# An antibody Fv against a Pseudomonas DUF2591 protein, substitution by substitution

A glutamate on one strand of the target, a DUF2591 domain-containing protein from Pseudomonas, formed a salt bridge with a lysine of the starting antibody Fv. Around that pair, the antibody's loops reached neighbouring strands, a loop and a helix. All structures here were computer models, and every binding outcome was predicted from them rather than measured.

Target sequence: MNDCELLDLAAKAAGIDLEENRHCPSGGIWIVDKKSGLDVIWSPLTNDGDAMRLATSLQLSILWFTNLQYVMVERRGFGENIGWTEDADRGGALRRAITVVAAQIGTTFP

Starting design: VH: QVQLVQSGAEVKKPGASVKVSCKAFGYNVLAFAIHWVRQAPGQGLEWVGWIKLLTGDTNYAQKFQGRVTMTRDTSISTAYMELSRLRSDDTAVYYCARLEFRYESLDIWGQGTMVTVSS VL: DIQMTQSPSSVSASVGDRVTIACRASESIDDYLNWYQQRPGKAPQLLIYAASNLHSGVPSRFSGSGSGTDFTLTINSLQPEDFATYYCQQYKSRLWTFGGGTKLEIK

Backbone model:
């Protein structure tokens, strides 16, 4: 599964409207902002704000296993562990774990 | 009701390939990784690798790098392990097992698949 | 790779005995160690996770202890169903390794 497919599923879980002829530039996906009706890029894999809002909207739990160098994200029967080798990339690990768990939840939607 | 059911025993010649299947029942397979562990007759357990069924991401033990390929078919809740260029010391029971991700432990195991490599 | 060494390779004991099985890691693995039980002809089953926590349904006569490099599995008051092979497994590294196993046989 590529990142675009992952983001599609994550948006579905979060109730985010996808742009009709969407594509995935630079680690994001085009969505339709409900307030403005305009297309915007949603980037939970690379943007801290988008990732935190996604985790919040789905009420995801975040657990740090620092000695193992991974972070776990979970919600009732869904979960993902993402590790890092360079300690500076913990934020990227968290954003990916959030997005993957959101995508897992998204597979349960039509 | 949670279980993993593996494909049947295989007899192969050296140089061939084998593909073992592992079908999951009773849980959402996309939320879990599947590990593969083998056991030669009379020997201990040897970790082969894992596959994450949602993403298709894999991680293989160094010994098997270049000879093992793990895939999945999410439409039928099935993971696969393919081992190529078989040799007689690949004769083993191959287990699939579900990762309990909180403590990286294997909480549900398949029944095992005997793969025999002989001339 | 982190090497896991189990001792003894086999042990004979009687029903009711107390048995201790050792597992040593080649480097510190903190408490990131699991124990599995494999009865003859069966798949392994999870017994203990994170060095000392009993998996659901495991009898209280089993216990695990240790951290760093030295770990033990203890079985108090052996029962007939406890005669099996026991494996430790580390998950400190992304490249998992198992111990060589300890076979517990009836005396």
């Amino acid at each position: 599964m590529n990142d675009c497919e992952l983001l599609d599923l994550a948006a579905k879980a979060a109730g985010i409207d996808l742009e009709e002829n969407r594509h995935c530039p630079s680690g994001g996906i085009w969505i339709v902002d409900k307030k403005s009706g305009l297309d915007v890029i949603w980037s939970p894999l690379t943007n801290d704000g988008d990732a935190m809002r996604l985790a919040t909207s789905l009420q995801l739990s975040i657990l740090w296993f620092t000695n193992l160098q991974y972070v776990m994200v979970e919600r009732r029967g869904f979960g993902e562990n993402i590790g890092w080798t360079e300690d500076a990339d913990r934020g990227g690990a968290l954003r990916r774990a959030i997005t993957v768990v959101a995508a897992q939840i998204g597979t349960t939607f039509p | 009701q949670v279980q993993l059911v593996q494909s049947g025993a295989e007899v192969k010649k050296p140089g061939a390939s084998v593909k073992v299947s592992c079908k999951a029942f009773g849980y959402n397979v996309l939320a879990f990784a599947i590990h593969w562990v083998r056991q030669a007759p009379g020997q201990g357990l040897e970790w082969v690798g894992w596959i994450k069924l949602l993403t298709g991401d894999t991680n293989y033990a160094q010994k098997f790098q270049g000879r093992v390929t793990m895939t999945r078919d999410t439409s039928i809740s099935t993971a696969y392990m393919e081992l190529s260029r078989l040799r007689s010391d690949d004769t083993a029971v191959y287990y699939c097992a579900r990762l309990e991700f909180r403590y990286e432990s294997l909480d549900i195991w398949g029944q095992g698949t005997m793969v025999t490599v002989s001339s | 790779d982190i090497q896991m060494t189990q001792s003894p390779s086999s042990v004979s004991a009687s029903v009711g005995d107390r048995v201790t099985i050792a597992c040593r890691a080649s480097e510190s693995i903190d408490d990131y160690l699991n124990w599995y039980q494999q009865r003859p002809g069966k798949a392994p089953q999870l017994l203990i996770y994170a060095a000392s926590n009993l998996h659901s349904g495991v009898p209280s006569r089993f216990s695990g202890s240790g951290s760093g490099t030295d770990f033990t599995l203890t079985i108090n008051s052996l029962q007939p169903e406890d005669f099996a092979t026991y494996y430790c497994q580390q998950y400190k590294s992304r490249l998992w390794t198992f111990g060589g196993g300890t076979k517990l046989e009836i005396k």

Binder residues are labelled VH or VL and numbered sequentially along each chain, not by an antibody scheme.

## The charged strands and the helix

Round 1 tried VH p.Lys52Arg/VH p.Arg102Phe/VL p.Lys92Arg. VH Lys52, in CDR-H2, paired with target Glu80 and hydrogen-bonded to the Asn81 backbone. VH Arg102, in CDR-H3, paired with target Glu74 and lay against Met72, while VL Lys92, in CDR-L3, touched target Leu68. Predicted affinity fell, and the complex was too uncertain to show new contacts.

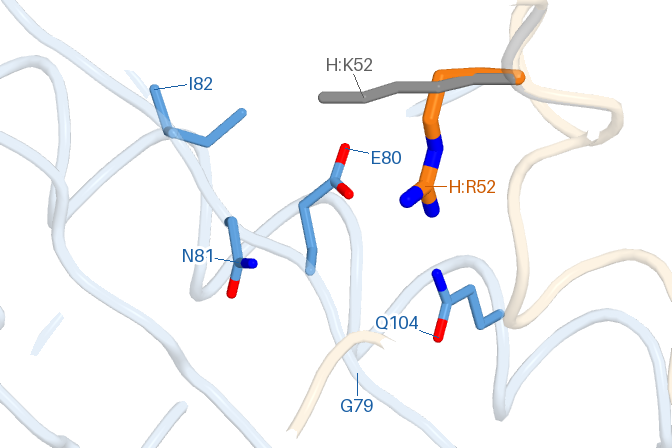
VH p.Lys52Arg overlaid on the earlier pose, with the old side chain gray, the new one orange, and target residues including Glu80 and Asn81 blue. Dashes in these pictures mark polar contacts in a single prediction; the discussion ignores those that don't recur across predictions.

Round 2 brought VH p.Asn28Ile/p.Leu54Tyr/p.Thr55Leu. VH Asn28, in CDR-H1, only grazed the target. In CDR-H2, VH Leu54 rested on target Met1 and the helix residues Ala103 and Gln104, and VH Thr55 shared a backbone hydrogen bond with Met1. The variant underperformed in silico, with no reliable model to explain why.

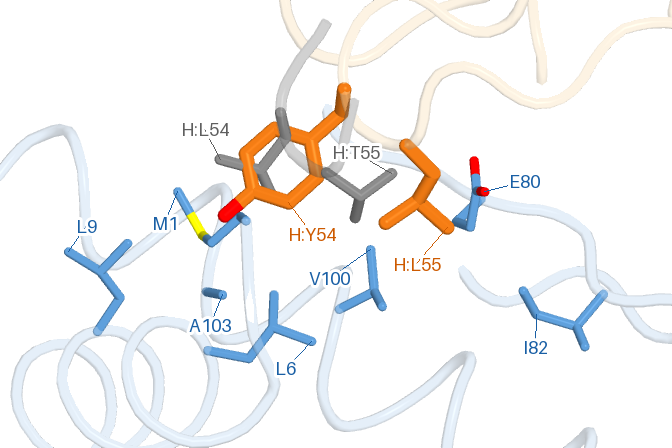
VH p.Leu54Tyr/p.Thr55Leu near target Met1, Val100 and Ala103.

In round 3, VH p.Asn28Val/p.Asp57Asn/p.Arg102Ser changed the peripheral VH Asn28, a CDR-H2 aspartate that brushed target Arg96, and the partner of target Glu74. The set was predicted to weaken binding. Its placement was uncertain, but serine could not have kept the salt bridge, a plausible cost.

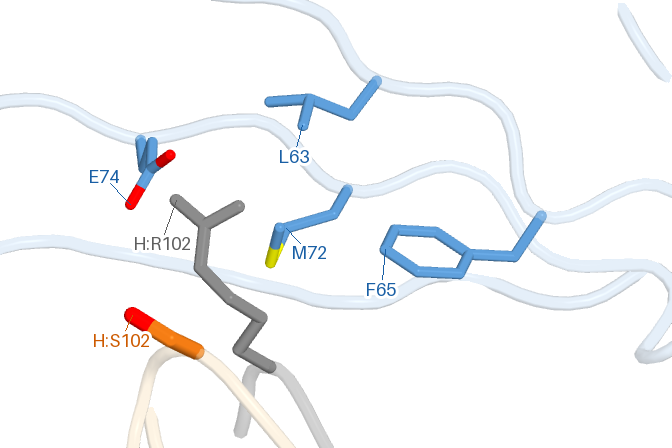
VH p.Arg102Ser overlaid near target Met72 and Glu74.

Round 4, VH p.Lys52Arg/VL p.Lys92Gln, replaced the lysines that met target Glu80 and Leu68. It was expected to hurt and gave no dependable structure. Arginine kept the charge at VH 52, so shape may have mattered there, although the VL substitution could equally have been responsible.

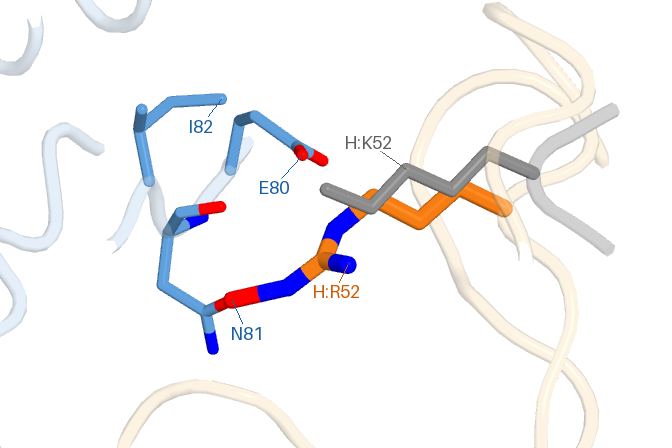
VH p.Lys52Arg beside target Glu80, Asn81 and Ile82.

Round 5 made one substitution, VH p.Leu54His, at the leucine lying against target Met1 and the helix. Predicted affinity dropped. The new contacts were unresolved, but a polar ring may have suited this largely nonpolar patch poorly.

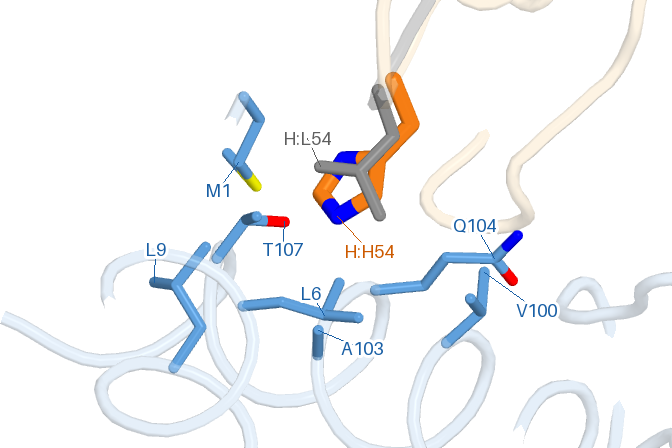
VH p.Leu54His overlaid near target Met1, Ala103 and Gln104.

## The target loop and the CDR-H1 and CDR-H2 contacts

Round 6 tested VL p.Tyr32Met in CDR-L1, where the tyrosine leaned on target loop residues Asn67 and Leu68. It underperformed in silico, without a clear binding geometry. A flexible chain was perhaps a poor replacement for a flat ring.

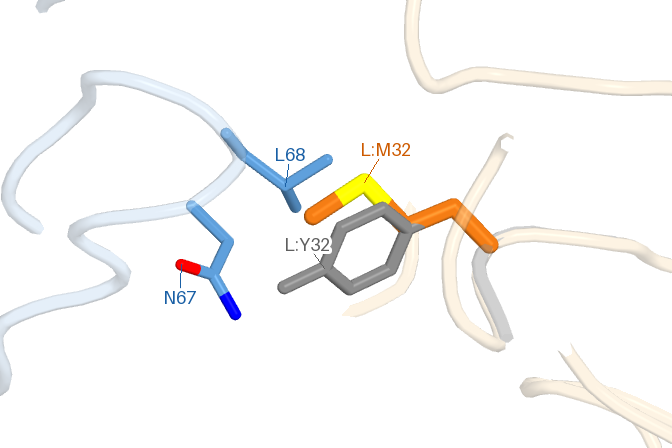
VL p.Tyr32Met overlaid near target Asn67 and Leu68.

Round 7, VH p.Asn28Asp/p.Ala31Val/p.Lys52Leu, altered the lightly engaged VH Asn28, the CDR-H1 alanine against target Phe78, and the lysine paired with target Glu80. Predicted affinity fell, leaving the starting sequence as the working design. No trustworthy complex emerged, though losing the lysine's charge may have contributed.

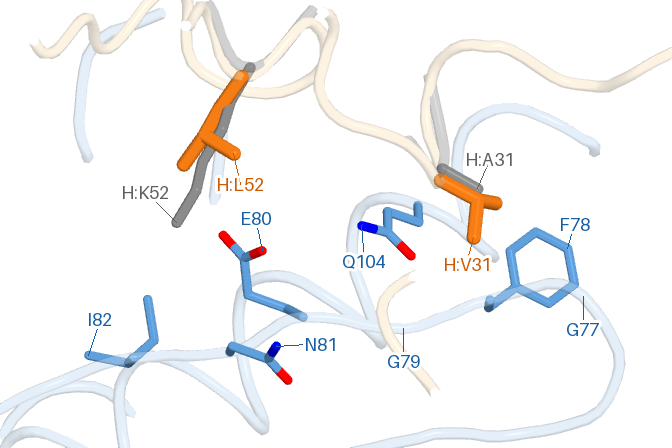
VH p.Ala31Val/p.Lys52Leu overlaid near target Phe78 and Glu80.

Round 8 made one substitution, VH p.Leu54Phe, at the leucine touching target Met1, Ala103 and Gln104. Predicted affinity rose sharply, and this became the working design. The phenylalanine kept those contacts and also reached target Val100 and Thr107, suggesting that a larger hydrophobic surface covered the helix more fully.

Elsewhere, hydrogen bonds appeared from VH Asn28 to the target Gly77 backbone, from the VH Leu30 backbone to target Gln104, and from VH Lys52 to target Asn81. VH Phe101 lost its contact with target Phe78.

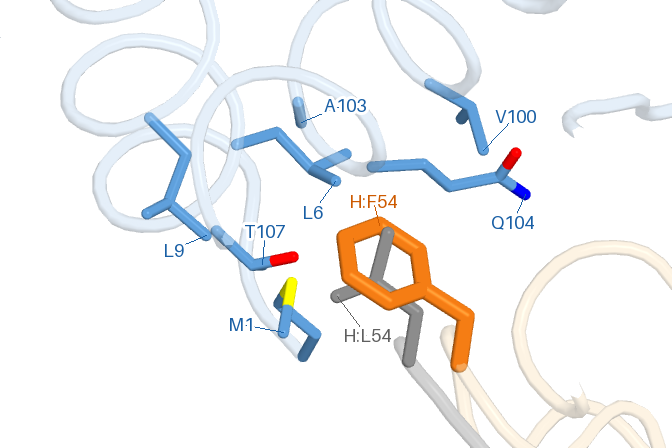
VH p.Leu54Phe among target Met1, Val100, Ala103, Gln104 and Thr107.

Round 9 applied VH p.Ala31Asp/p.Lys52Tyr/p.Arg102Tyr to the alanine against target Phe78 and Gly79 and to the partners of target Glu80 and Glu74. It was expected to hurt badly. The model was inconclusive, but removing both positive charges while adding a negative one probably suited these acidic strands poorly.

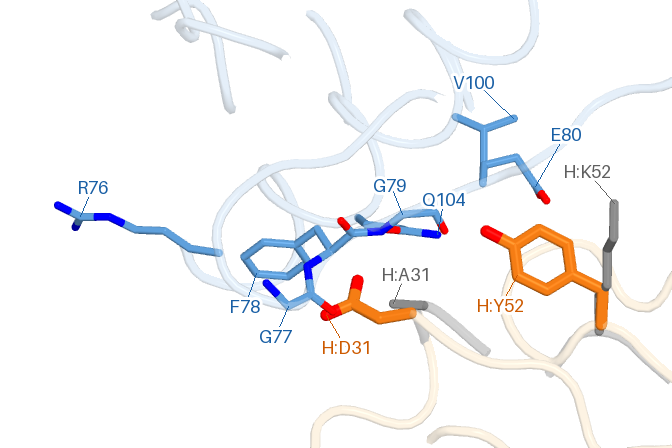
VH p.Ala31Asp/p.Lys52Tyr overlaid near target Phe78, Gly79 and Glu80.

Round 10, VH p.Phe54Leu/p.Glu104Met, changed the ring on the helix and a CDR-H3 glutamate that hydrogen-bonded to target Tyr70 and Asn81. Predicted affinity fell steeply, and the binder could not be placed reliably. Undoing round 8 was a likely cause, which left the methionine's effect unknown.

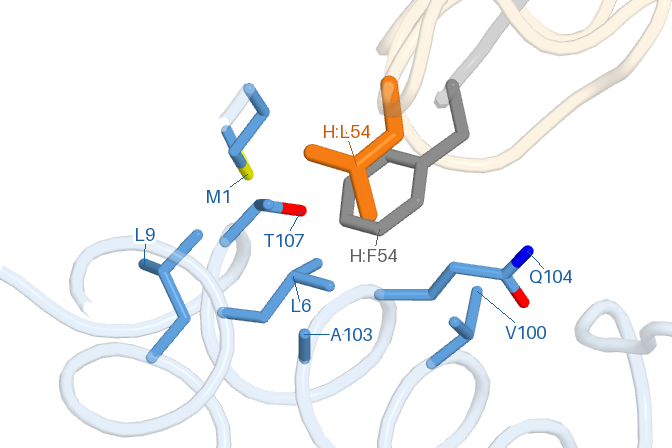
VH p.Phe54Leu with target Met1, Val100 and Thr107.

In round 11, VH p.Ala31Val/p.Thr55Asn replaced the alanine beside target Phe78 and Gly79 and the threonine touching target Met1 and Val100. The pair underperformed heavily in silico. Valine may have crowded the strand, but no firm structure supported that guess.

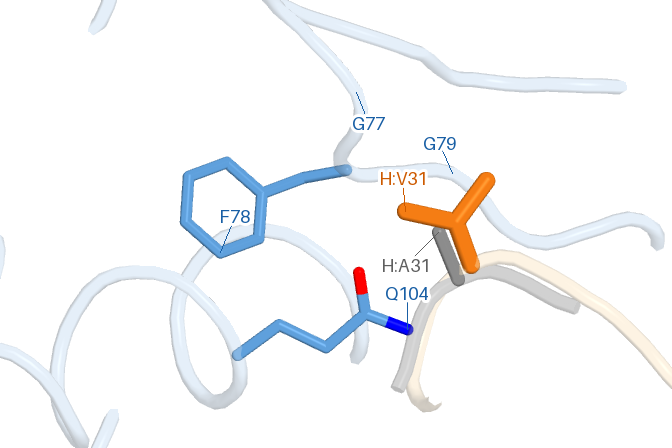
VH p.Ala31Val overlaid near target Phe78 and Gly79.

## CDR-L1 and CDR-H3

Round 12 tried VL p.Tyr32Leu. In the working design, this tyrosine lay against target Asn67 and Leu68 and hydrogen-bonded to Asn67. The substitution was predicted to weaken binding greatly. Its contacts were unclear, but leucine, like methionine, lacked both the ring and the hydroxyl.

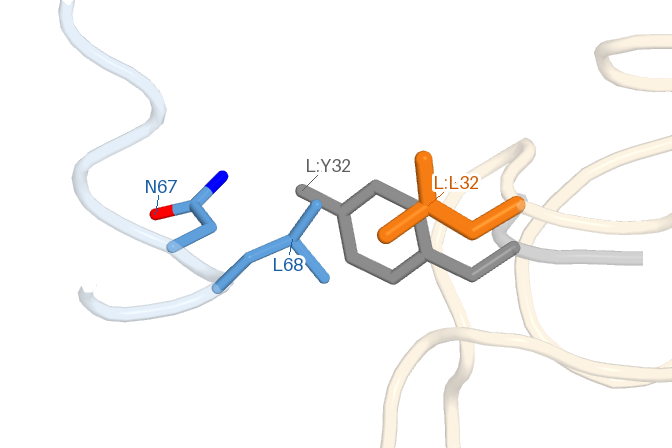
VL p.Tyr32Leu beside target Asn67 and Leu68.

Round 13 combined VH p.Phe101Arg/VL p.Tyr32Phe, changing a CDR-H3 ring that touched target Met72 and the same tyrosine on the target loop. The variant outperformed the working design in silico and replaced it.

VH Arg101 kept the Met72 contact and extended along target Gly79, Glu80 and Asn81, with its backbone hydrogen-bonded to Asn81. VL Phe32 still covered target Asn67 and Leu68 without the hydrogen bond, suggesting that the ring mattered more than the hydroxyl. VH Lys52 lost one hydrogen bond to target Asn81, and VH Glu104 lost those to target Tyr70 and Asn81. A long, positive side chain plausibly suited the acidic strands, though neither substitution was tested alone.

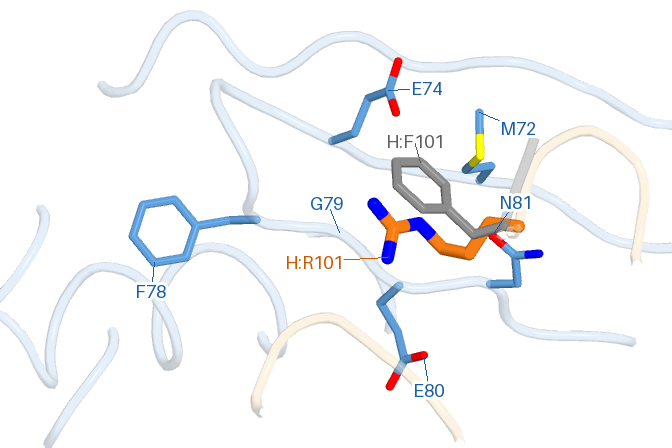
VH p.Phe101Arg with target Met72, Gly79, Glu80 and Asn81.

Round 14, VH p.Asn28Val/p.Arg101Asn, exchanged the asparagine bonded to the target Gly77 backbone and the arginine lying along the strand. Predicted affinity declined. VH Val28 made no lasting contact, and VH Asn101 only skimmed target Met72 and Asn81. Other contacts shifted both ways, but the lost hydrogen bond and shorter reach offered a likely explanation.

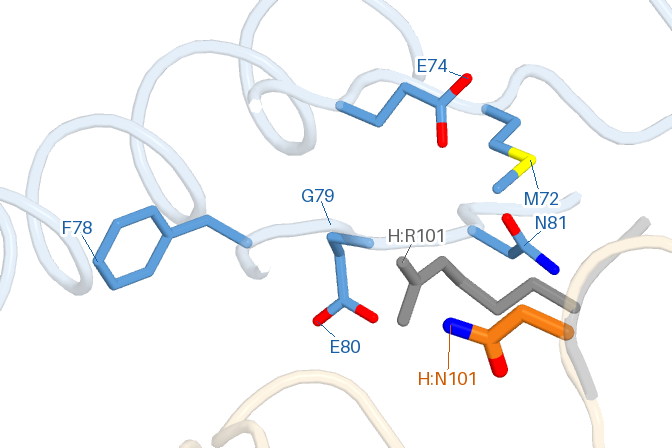
VH p.Arg101Asn with target Met72, Glu80 and Asn81.

## The interface rim and CDR-H2

Round 15 introduced VH p.Asn28Tyr/p.Tyr103Arg/p.Glu104Leu. VH Asn28 bonded to the target Gly77 backbone, VH Tyr103 had no stable target contact, and VH Glu104 rested on target Tyr70. The set was predicted to strengthen binding, and all three substitutions were carried forward.

VH Tyr28 lay against target Gly77 and Phe78, VH Leu104 met target Phe65, and VH Arg103 found no consistent partner. New hydrogen bonds joined VH Arg101 and VL Arg94 to the target backbone at Gly77 and Leu68, respectively. Meanwhile, VH Arg101 left target Met72, and VH Leu30 lost its bond to target Gln104. Packing against the target's aromatic rings may have driven the gain, but the individual contributions could not be separated.

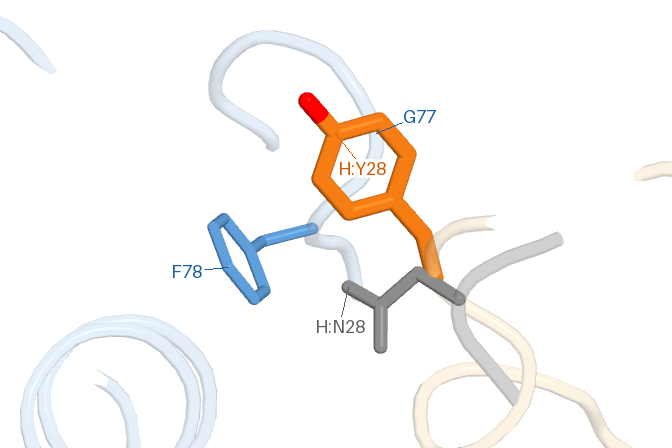
VH p.Asn28Tyr beside target Gly77 and Phe78.

Round 16, VH p.Tyr28Met/VH p.Phe54Arg/VL p.Tyr91Val, replaced rings that touched target Gly77 and Phe78, the helix patch, and target Leu68, respectively. It was expected to hurt substantially and yielded no credible complex. Lost aromatic packing and a charge on the nonpolar patch were both possible causes.

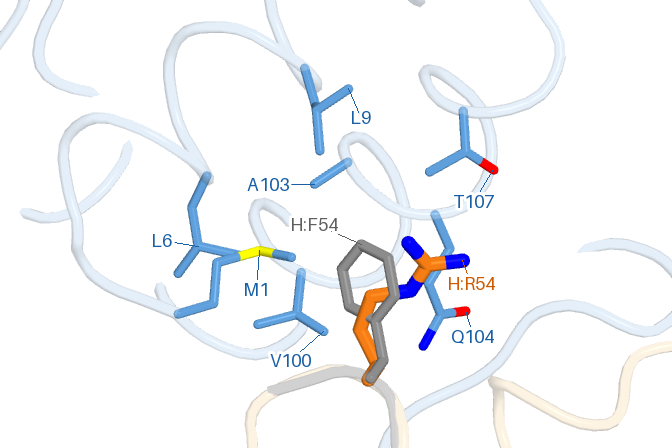
VH p.Phe54Arg overlaid near target Met1, Val100 and Ala103.

Round 17 applied VH p.Lys52Asn/p.Phe54Leu to the lysine holding target Glu80 and Asn81 and the ring spanning target Met1 and the helix. Predicted affinity fell sharply. VH Asn52 hydrogen-bonded to Glu80 but lacked the salt bridge and the bond to the Asn81 backbone, while VH Leu54 no longer reached target Thr107. VH Leu30 gained contacts with target Gln104 and Thr107, apparently too little to compensate.

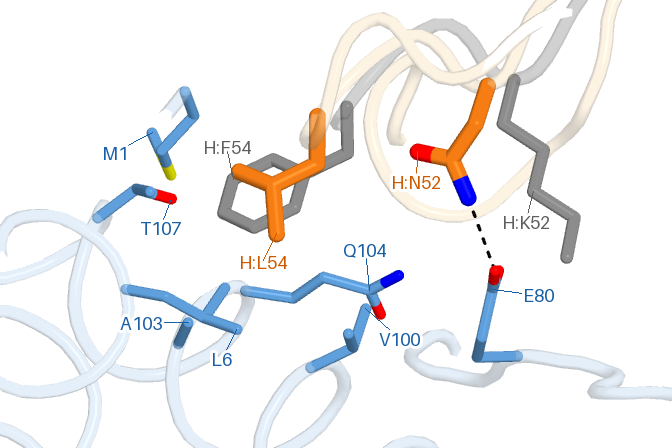
VH p.Lys52Asn/p.Phe54Leu with target Met1, Glu80, Gln104 and Thr107.

## The whole interface

The best design overall came from round 15 and far outperformed the start in silico, with a confidently modelled interface. It carried VH p.Asn28Tyr/p.Leu54Phe/p.Phe101Arg/p.Tyr103Arg/p.Glu104Leu and VL p.Tyr32Phe.

Final design: VH: QVQLVQSGAEVKKPGASVKVSCKAFGYYVLAFAIHWVRQAPGQGLEWVGWIKLFTGDTNYAQKFQGRVTMTRDTSISTAYMELSRLRSDDTAVYYCARLERRRLSLDIWGQGTMVTVSS VL: DIQMTQSPSSVSASVGDRVTIACRASESIDDFLNWYQQRPGKAPQLLIYAASNLHSGVPSRFSGSGSGTDFTLTINSLQPEDFATYYCQQYKSRLWTFGGGTKLEIK

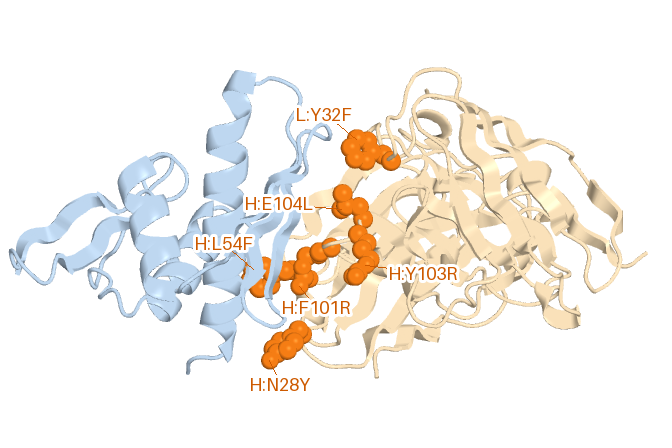
The final complex, with the target pale blue, the binder pale orange, and side chains that differ from the start as orange spheres.

The predictions most clearly favored phenylalanine at VH 54, a nonpolar ring covering target Met1 and the helix from Val100 to Thr107. Along the strands they favored long, positive side chains: VH Lys52 for target Glu80, VH Arg102 for target Glu74, and VH Arg101 across target Gly79 to Asn81. On the target loop they favored an aromatic ring at VL 32, accompanied in the final model by VL Tyr91 against Leu68 and by VL Arg94 bonding to the target backbone. VH Tyr28 and VH Leu104 added packing against target Phe78 and Phe65.

Single substitutions argued against histidine or leucine at VH 54 and against methionine or leucine at VL 32. More tentatively, since the evidence came from combined substitutions, the predictions also disfavored enlarging VH Ala31, placing tyrosine or arginine at VH 54, and giving up either salt bridge.